# Nanobody replacements at an arsenate reductase interface

The target is arsenate reductase from Carnobacteriaceae: MLVYYGHPTCTTCKRAEKWLDVNNIAYDWKNIKEETPSKELLTQLLENETVTKRRLFNTSGNLYKELGLKDKLDDLTTEEAVAYLINDGMLIRRPFVTNGKEVTVGFKEDQFSEIWG

The starting nanobody, numbered sequentially along its chain, is: QVQLVESGGGPVEAGGSLRLSCAASGRTYDIRMMAWFRQAPGKEREFLSVLGRYSNTPSIADSVKGRFTMSRDPAKITVYLQMNGLKPEDTAVYYCAAARRSYRSSEVTPSYLDDWGQGTQVTVSS

This is the structural model for those sequences.
């Protein structure tokens, strides 16, 4: 069972959700503003370099800009970065999809087909 | 939180038709699927149909395929169960249910649904 973190205002999320539904892939939908991926998972992703900080953060988002993270991001430690992300899930790039081992961030159809298909 | 209200039940003659409605309110964006179940006296709840948020093609239980169909009003979070060719064995309380999780129709059991309506009685006389 996939765990899917998204948000009602996210147009990329709508595309991903439709793709999952059309392909008969079950998922547990969660509002990322209310629930984030675990601190442990986010830490592991950054420490293992599975996802870069730039890719994991919603860099086009208003909150990212308001916090001035563009000027800070490269200098954040993993602990500091994860602290930002769990404090406000709207800083996480959407959709965030995982089966507990694998993770995708954002939506690309060929990537979804390869990893979730 | 999601609230579900069924309507359209009642008495009907064998061979007749009924259309049930289920209106959803509250946090309706969280809904990933809506389903119809029924429960006859002394029996477990029986799955009838399910419709995903982004689908217009419902999954229908084999026992009612060809007689029942499910649809949605996209302007409102309302689903319908159209029941044709009704038989006395269709007599039951009919329930609408919703989930935050997306499931396959073969995997949809009552435990997978997060919110349930109060139910509406359908009584088919012979």
């Amino acid at each position: 069972m996939l765990v899917y973190y998204g948000h009602p205002t996210c147009t990329t999320c709508k595309r991903a959700e439709k793709w999952l539904d059309v392909n008969n892939i079950a998922y547990d939908w969660k509002n990322i503003k209310e629930e984030t991926p675990s601190k442990e998972l986010l830490t592991q992703l950054l420490e293992n370099e599975t996802v870069t900080k730039r890719r994991l953060f919603n860099t086009s988002g208003n909150l990212y800009k308001e916090l001035g993270l563009k000027d800070k991001l490269d200098d954040l430690t993993t602990e500091e970065a994860v602290a930002y992300l769990i404090n406000d899930g709207m800083l996480i790039r959407r959709p965030f999809v995982t089966n507990g081992k694998e993770v995708t961030v954002g939506f690309k159809e060929d990537q979804f087909s390869e990893i979730w298909g | 939180q999601v609230q579900l209200v069924e309507s359209g039940g009642g008495p009907v003659e064998a061979g007749g038709s009924l259309r049930l409605s289920c209106a959803a309110s509250g946090r309706t964006y969280d809904i990933r699927m809506m389903a119809w179940f029924r429960q006859a006296p002394g029996k477990e709840r029986e799955f009838l149909s399910v419709l995903g948020r982004y689908s217009n093609t419902p999954s229908i239980a084999d026992s009612v395929k060809g007689r029942f169909t499910m649809s949605r009003d996209p302007a409102k979070i309302t689903v319908y169960l159209q029941m044709n060719g009704l038989k006395p064995e269709d007599t039951a309380v009919y329930y609408c249910a919703a989930a935050r999780r997306s499931y396959r129709s073969s995997e949809v059991t009552p435990s997978y649904l997060d919110d349930w309506g109060q139910g509406t009685q359908v009584t088919v006389s012979s």

All structures here are computer models, and their effects on binding are predicted, not measured.

## 1. S105Y

S105Y, in CDR3, is computed to be favorable and becomes the parent sequence. Ser105 has no stable contact with the target, whereas Tyr105 forms a backbone hydrogen bond to target Asn24. Since the bond uses the main chain, the ring may help indirectly by positioning the loop.

Elsewhere, binder Tyr54 gains a backbone hydrogen bond to target Asp21 but stops packing against Lys14. Binder Asp30 loses its packing on target Trp29, and binder Arg100 loses its backbone bond to that residue.

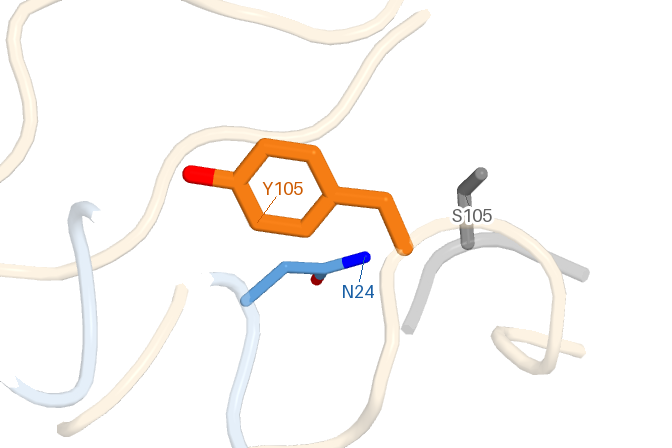
S105Y near target Asn24, with the old side chain gray, the new one orange and target residues blue. Here and below, any dashes link polar atoms that lie close in one sampled model; a bond that most other predictions lack is treated as absent in the text.

## 2. G52A + P58A

The CDR2 pair G52A + P58A is computed to be strongly favorable, and both replacements enter the parent sequence. Gly52 only grazes the target's helical Asp21, while the methyl group of Ala52 can rest against it. Binder Tyr54 also gains packing on Asp21. Position 58 has no lasting contact as proline or alanine. Filling a small gap at 52 is a plausible explanation, although removing the proline could also matter by changing the backbone.

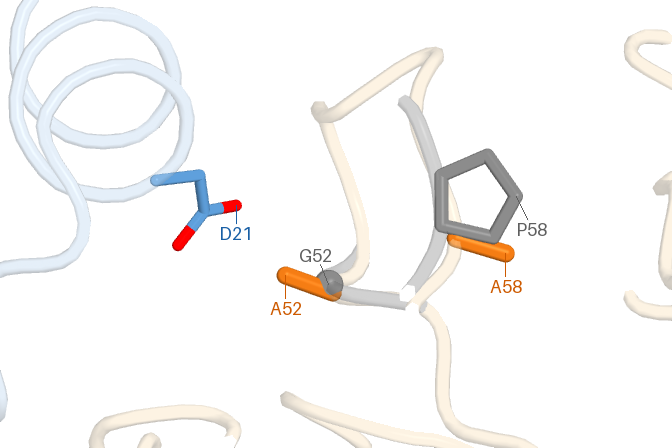
G52A + P58A, shown with target Asp21.

## 3. R101N + Y105L

R101N + Y105L, both in CDR3, is computed to be highly unfavorable. Binder Arg101 packs against Asp28, on a target strand, and forms a salt bridge with it. Asn101 keeps the packing and hydrogen-bonds to Asp28 and the backbone of target Trp29, but a neutral amide cannot form a salt bridge. Leu105 retains the backbone bond to target Asn24. The lost charge pair is the likelier cause, though the mutant also removes the tyrosine ring.

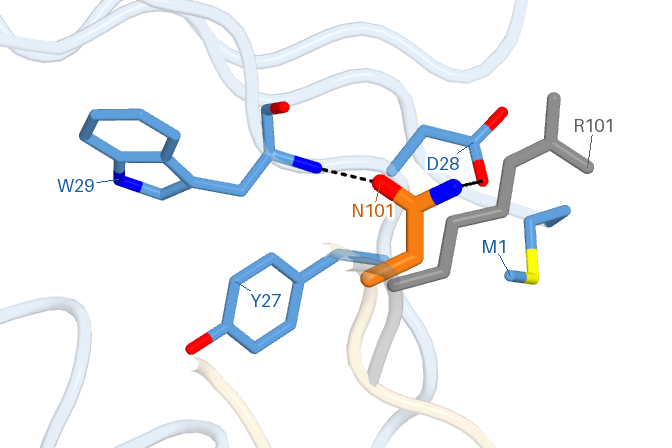
R101N beside target Met1, Tyr27, Asp28 and Trp29.

## 4. D30L + R101L

Combining D30L in CDR1 with R101L in CDR3 is computed to be very unfavorable. The mutant cannot be placed reliably on the target, so its contacts are unknown. In the parent sequence, Asp30 only brushes target Trp29, while Arg101 pairs with target Asp28. Leucine offers that carboxylate neither charge nor hydrogen bonds. This again suggests a need for arginine at 101, without excluding an effect from position 30.

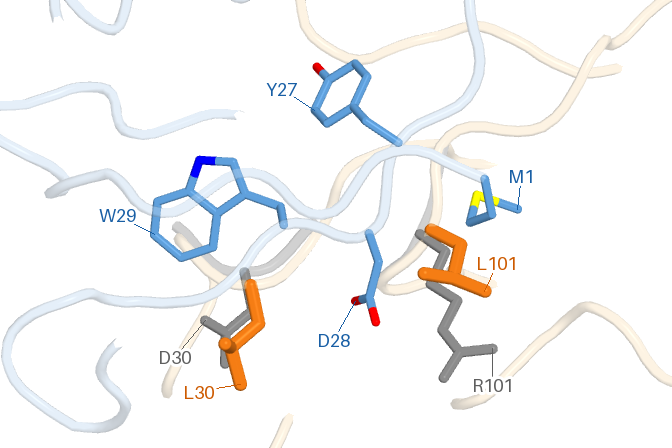
D30L + R101L with target Met1, Tyr27, Asp28 and Trp29.

## 5. R104P + Y105N

For R104P + Y105N in CDR3, the computed effect is about neutral, and the parent sequence stays. Arg104 lies only loosely against target Asn24 and Ala26, whereas Pro104 packs on Asn24 and Ile25. Asn105 packs on Asn24 too, in place of the backbone hydrogen bond from Tyr105.

Binder Asp30 and Arg100 recover their contacts with target Trp29, and binder Ser102 gains a hydrogen bond to target Asp21. These gains may simply offset what is lost, since added contacts need not improve a design.

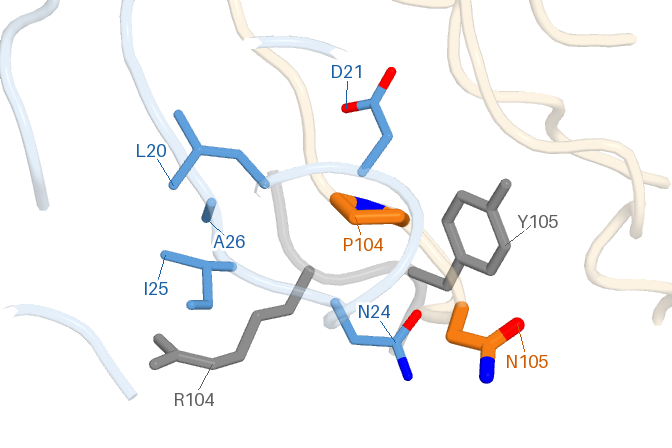
R104P + Y105N near target Asp21, Asn24, Ile25 and Ala26, with the old binder superimposed on the new pose.

## 6. R53H + S55E

The CDR2 mutant R53H + S55E is computed to be severely unfavorable, and no dependable pose emerges. Binder Arg53 and Ser55 each barely reach target Asp21. Yet the replacements remove a positive charge and add a negative one near this carboxylate. Electrostatic repulsion is a reasonable inference, because charge acts beyond direct contact.

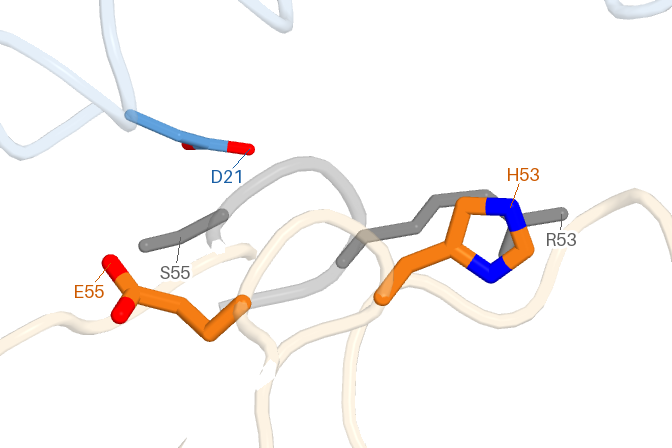
R53H + S55E around target Asp21.

## 7. Y54P + Y105W

With Y54P in CDR2 and Y105W in CDR3, the mutant is computed to be strongly unfavorable. Its position on the target is uncertain. Binder Tyr54 lies across helical Glu17, Lys18 and Asp21 of the target and hydrogen-bonds to Asp21 through its backbone. Proline lacks both the broad ring and the backbone NH, so it probably suits this site poorly. The bulkier Trp105 could also disturb the backbone bond to target Asn24.

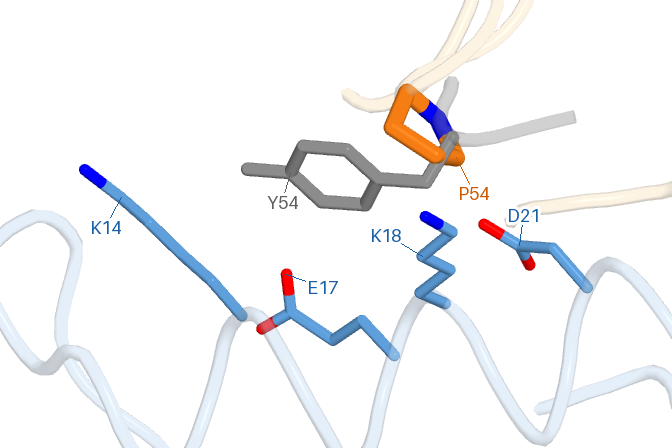
Y54P against target Lys14, Glu17, Lys18 and Asp21.

## 8. Y29D + Y112T

Y29D in CDR1 together with Y112T in CDR3 is computed to be favorable, and this mutant becomes the parent sequence. Binder Tyr29 packs on target Pro8 and Trp29 and hydrogen-bonds to Glu34. The shorter Asp29 keeps only the packing on Pro8. Position 112 makes no persistent target contact before or after. The contacts do not explain the improvement, and neither replacement can be credited alone.

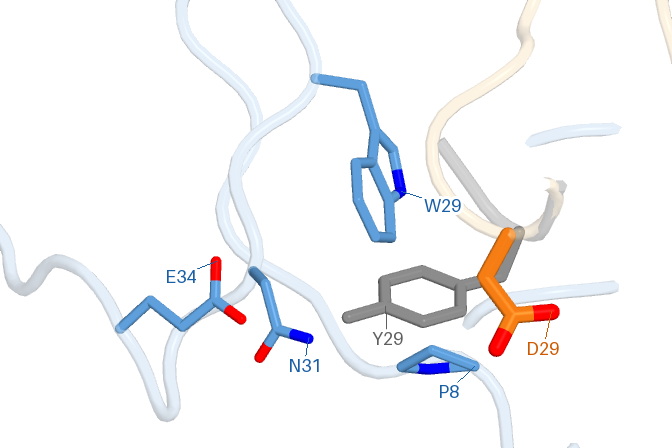
Y29D with target Pro8, Trp29, Asn31 and Glu34.

## 9. D30F + Y54K

D30F + Y54K, spanning CDR1 and CDR2, is computed to be highly unfavorable and yields no trustworthy pose. Lys54 could in principle pair with target Glu17 or Asp21, but it lacks the flat surface of tyrosine and brings positive charge near target Lys18. Phe30 adds bulk where Asp30 scarcely meets target Trp29. As with proline, losing the ring at 54 may be costly, although an accompanying replacement again clouds the comparison.

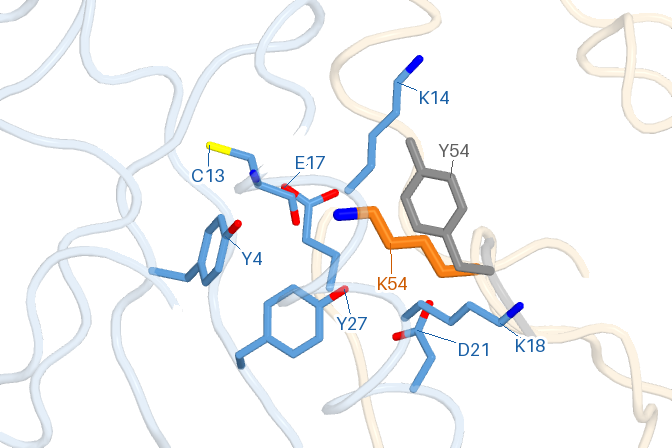
Y54K superimposed on the parent sequence's pose, near target Lys14, Glu17, Lys18, Asp21 and Tyr27.

## 10. R32G

On its own, R32G in CDR1 is computed to be very unfavorable, leaving the binding pose unresolved. Binder Arg32 forms a salt bridge with Glu17 on the target helix and packs against the strand residues Tyr27 and Trp29. Arginine suits such a site because its long, flat-tipped side chain can lie against aromatic rings while reaching an acid. Glycine does neither and also loosens the backbone. This single replacement shows directly that the model depends on Arg32.

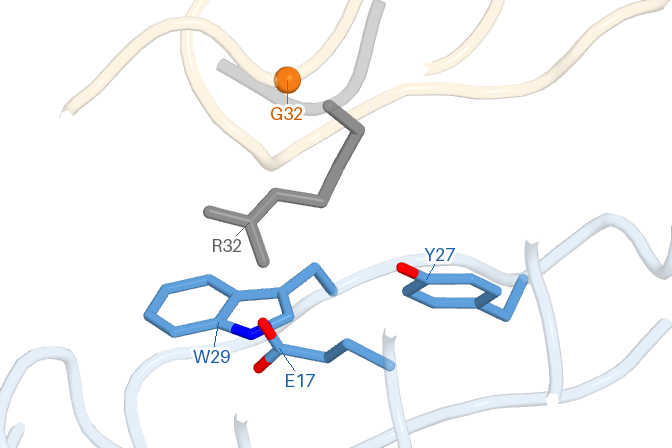
R32G facing target Glu17, Tyr27 and Trp29.

## 11. Y103L + Y105H

The CDR3 replacements Y103L + Y105H are computed to be unfavorable. Binder Tyr103 packs against target Met1, but Leu103 only skims Met1 and Ala26. His105 loses the backbone bond to target Asn24, and binder Arg104 stops packing there. Binder Tyr54 regains packing on target Lys14, and binder Arg100 its backbone bond to target Trp29. These gains apparently fail to compensate for the looser fit of CDR3.

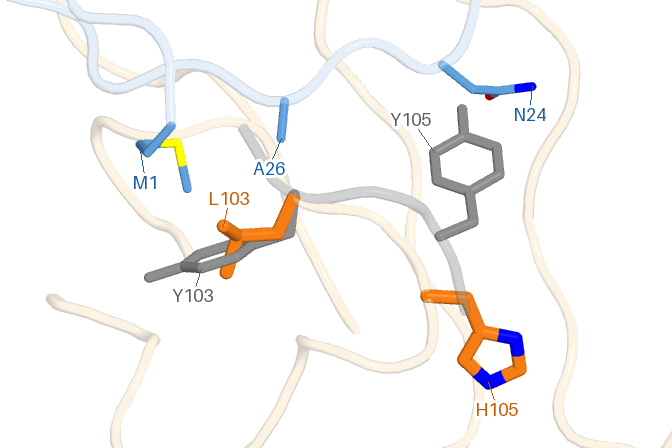
Y103L + Y105H beside target Met1, Asn24 and Ala26.

## 12. S102M + R104S

Little changes with S102M + R104S in CDR3: the pair is computed to be roughly neutral and is not carried forward. Binder Ser102 packs on target Tyr27, and their backbones share a hydrogen bond. Met102 preserves both interactions and extends to target Asp21 and Asn24. Ser104 replaces arginine's packing on Asn24 with a hydrogen bond. A flexible side chain evidently can fit at 102, and arginine seems dispensable at 104.

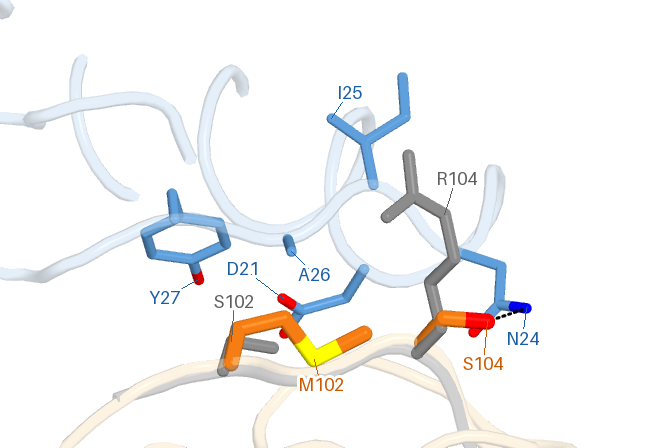
S102M + R104S with target Asp21, Asn24, Ile25, Ala26 and Tyr27.

## 13. R27L + D29L

In CDR1, R27L + D29L is computed to be strongly unfavorable. Binder Arg27 forms a salt bridge with Glu34 in a target loop, whereas the shorter, uncharged Leu27 holds no contact. Leu29 packs on target Pro8 just as Asp29 does. Farther away, binder Arg104 loses its packing on target Asn24. The broken salt bridge is the most evident suspect, but this mutant alone cannot separate the two leucines.

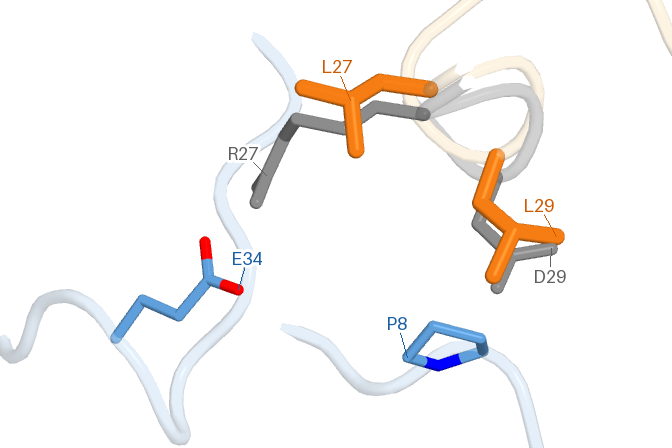
R27L + D29L near target Pro8 and Glu34.

## 14. S102I + R104L

Introducing S102I + R104L into CDR3 is computed to be severely unfavorable, with no convincing placement on the target. In the parent sequence, Ser102 pairs with the backbone of target Tyr27, and Arg104 packs on target Asn24. Unlike serine and methionine, isoleucine branches next to the backbone and may crowd that pairing. Leu104 could contribute too, though mutants with proline or serine there are tolerated.

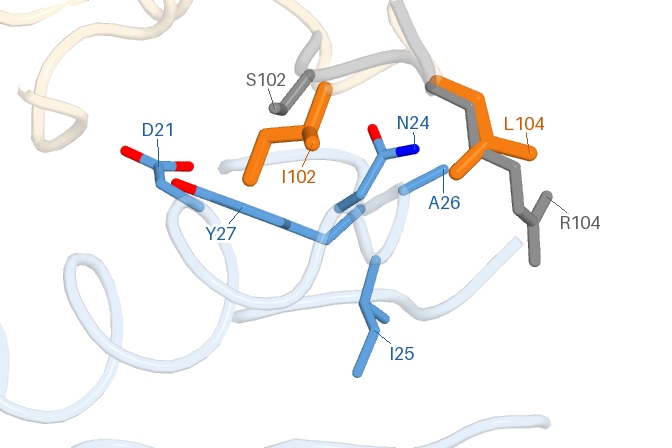
S102I + R104L overlaid on the parent sequence's pose, near target Asp21, Asn24, Ala26 and Tyr27.

## 15. D29L

Taken alone, D29L in CDR1 is computed to be unfavorable. Aspartate and leucine both pack on target Pro8, so the contacts do not account for the decline. The penalty is smaller than that of R27L + D29L, which supports a separate contribution from the salt bridge between binder Arg27 and target Glu34.

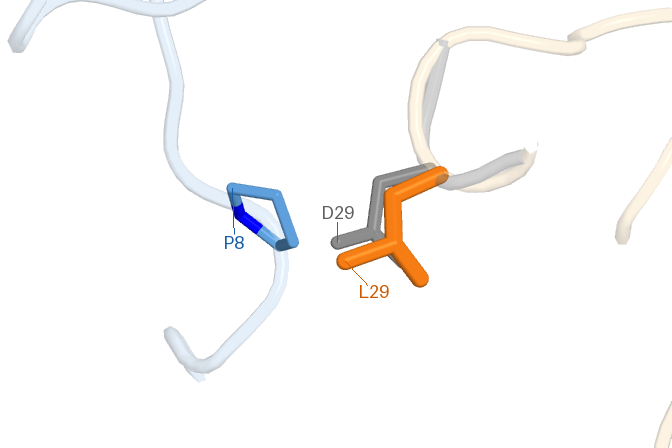
D29L next to target Pro8.

## 16. S102Y

The single CDR3 replacement S102Y is computed to be highly unfavorable, and the model finds no reliable pose. Ser102 sits close against target Tyr27, backbone to backbone. Size alone is an incomplete explanation, since the mutant containing Met102 is tolerated. More likely, methionine can bend into the available space, while a rigid ring or an early branch cannot.

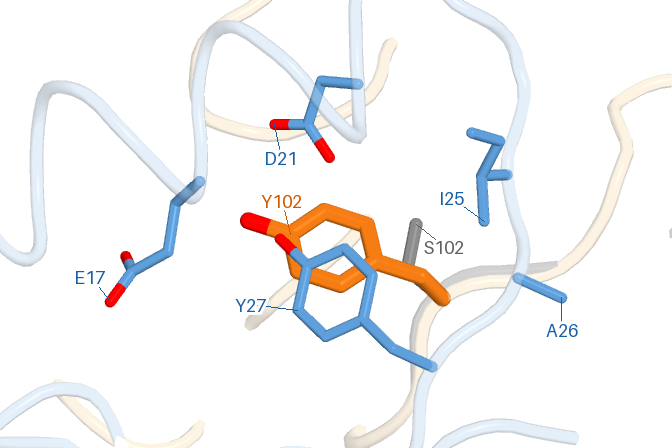
S102Y overlaid on the parent sequence's pose, among target Glu17, Asp21, Ile25, Ala26 and Tyr27.

## 17. A52V + S55G

A52V + S55G in CDR2 is computed to be very unfavorable. Val52 packs on target Asp21 as Ala52 does, and position 55 remains at the fringe of that residue. The contacts therefore offer little explanation. Valine may overfill a space suited to a methyl group, or glycine may make the loop too flexible.

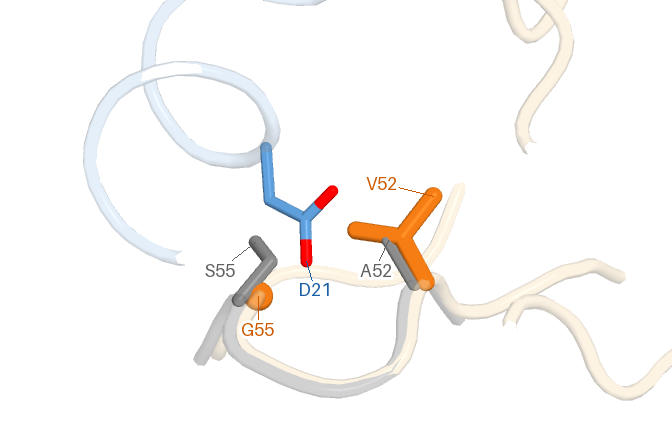
A52V + S55G alongside target Asp21.

## What the predictions favor

The best design is mutant 8, which carries Y29D + G52A + P58A + S105Y + Y112T. It is computed to be much more favorable than the start, with a confidently modelled interface.

Its sequence is: QVQLVESGGGPVEAGGSLRLSCAASGRTDDIRMMAWFRQAPGKEREFLSVLARYSNTASIADSVKGRFTMSRDPAKITVYLQMNGLKPEDTAVYYCAAARRSYRYSEVTPSTLDDWGQGTQVTVSS

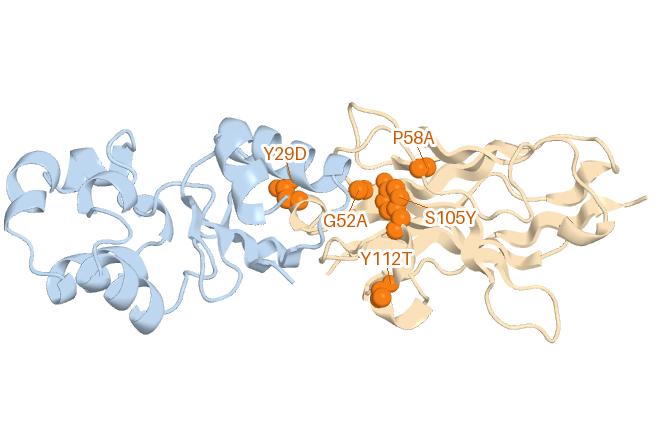
The final complex, with the target pale blue, the binder pale orange and side chains that differ from the start as orange spheres.

The predictions favor binder arginines opposite three target acids: Arg32 at Glu17, Arg101 at Asp28 and Arg27 at Glu34. The evidence is most direct for Arg32, which also packs on target Tyr27 and Trp29. Against the target helix, they favor the ring of Tyr54 with a small alanine at 52, though both preferences rest on paired replacements.

In CDR3, position 102 appears to need an unbranched, non-aromatic side chain that preserves backbone pairing with target Tyr27. Tyr103 covers target Met1 and Tyr105 supports a backbone bond to target Asn24, while position 104 is more permissive. In CDR1, aspartate is preferred to leucine at 29, beside target Pro8.

The changes to avoid are neutralizing the three salt-bridging arginines, removing the ring at 54, placing a rigid or branched side chain at 102, and probably making CDR2 more negative near target Asp21.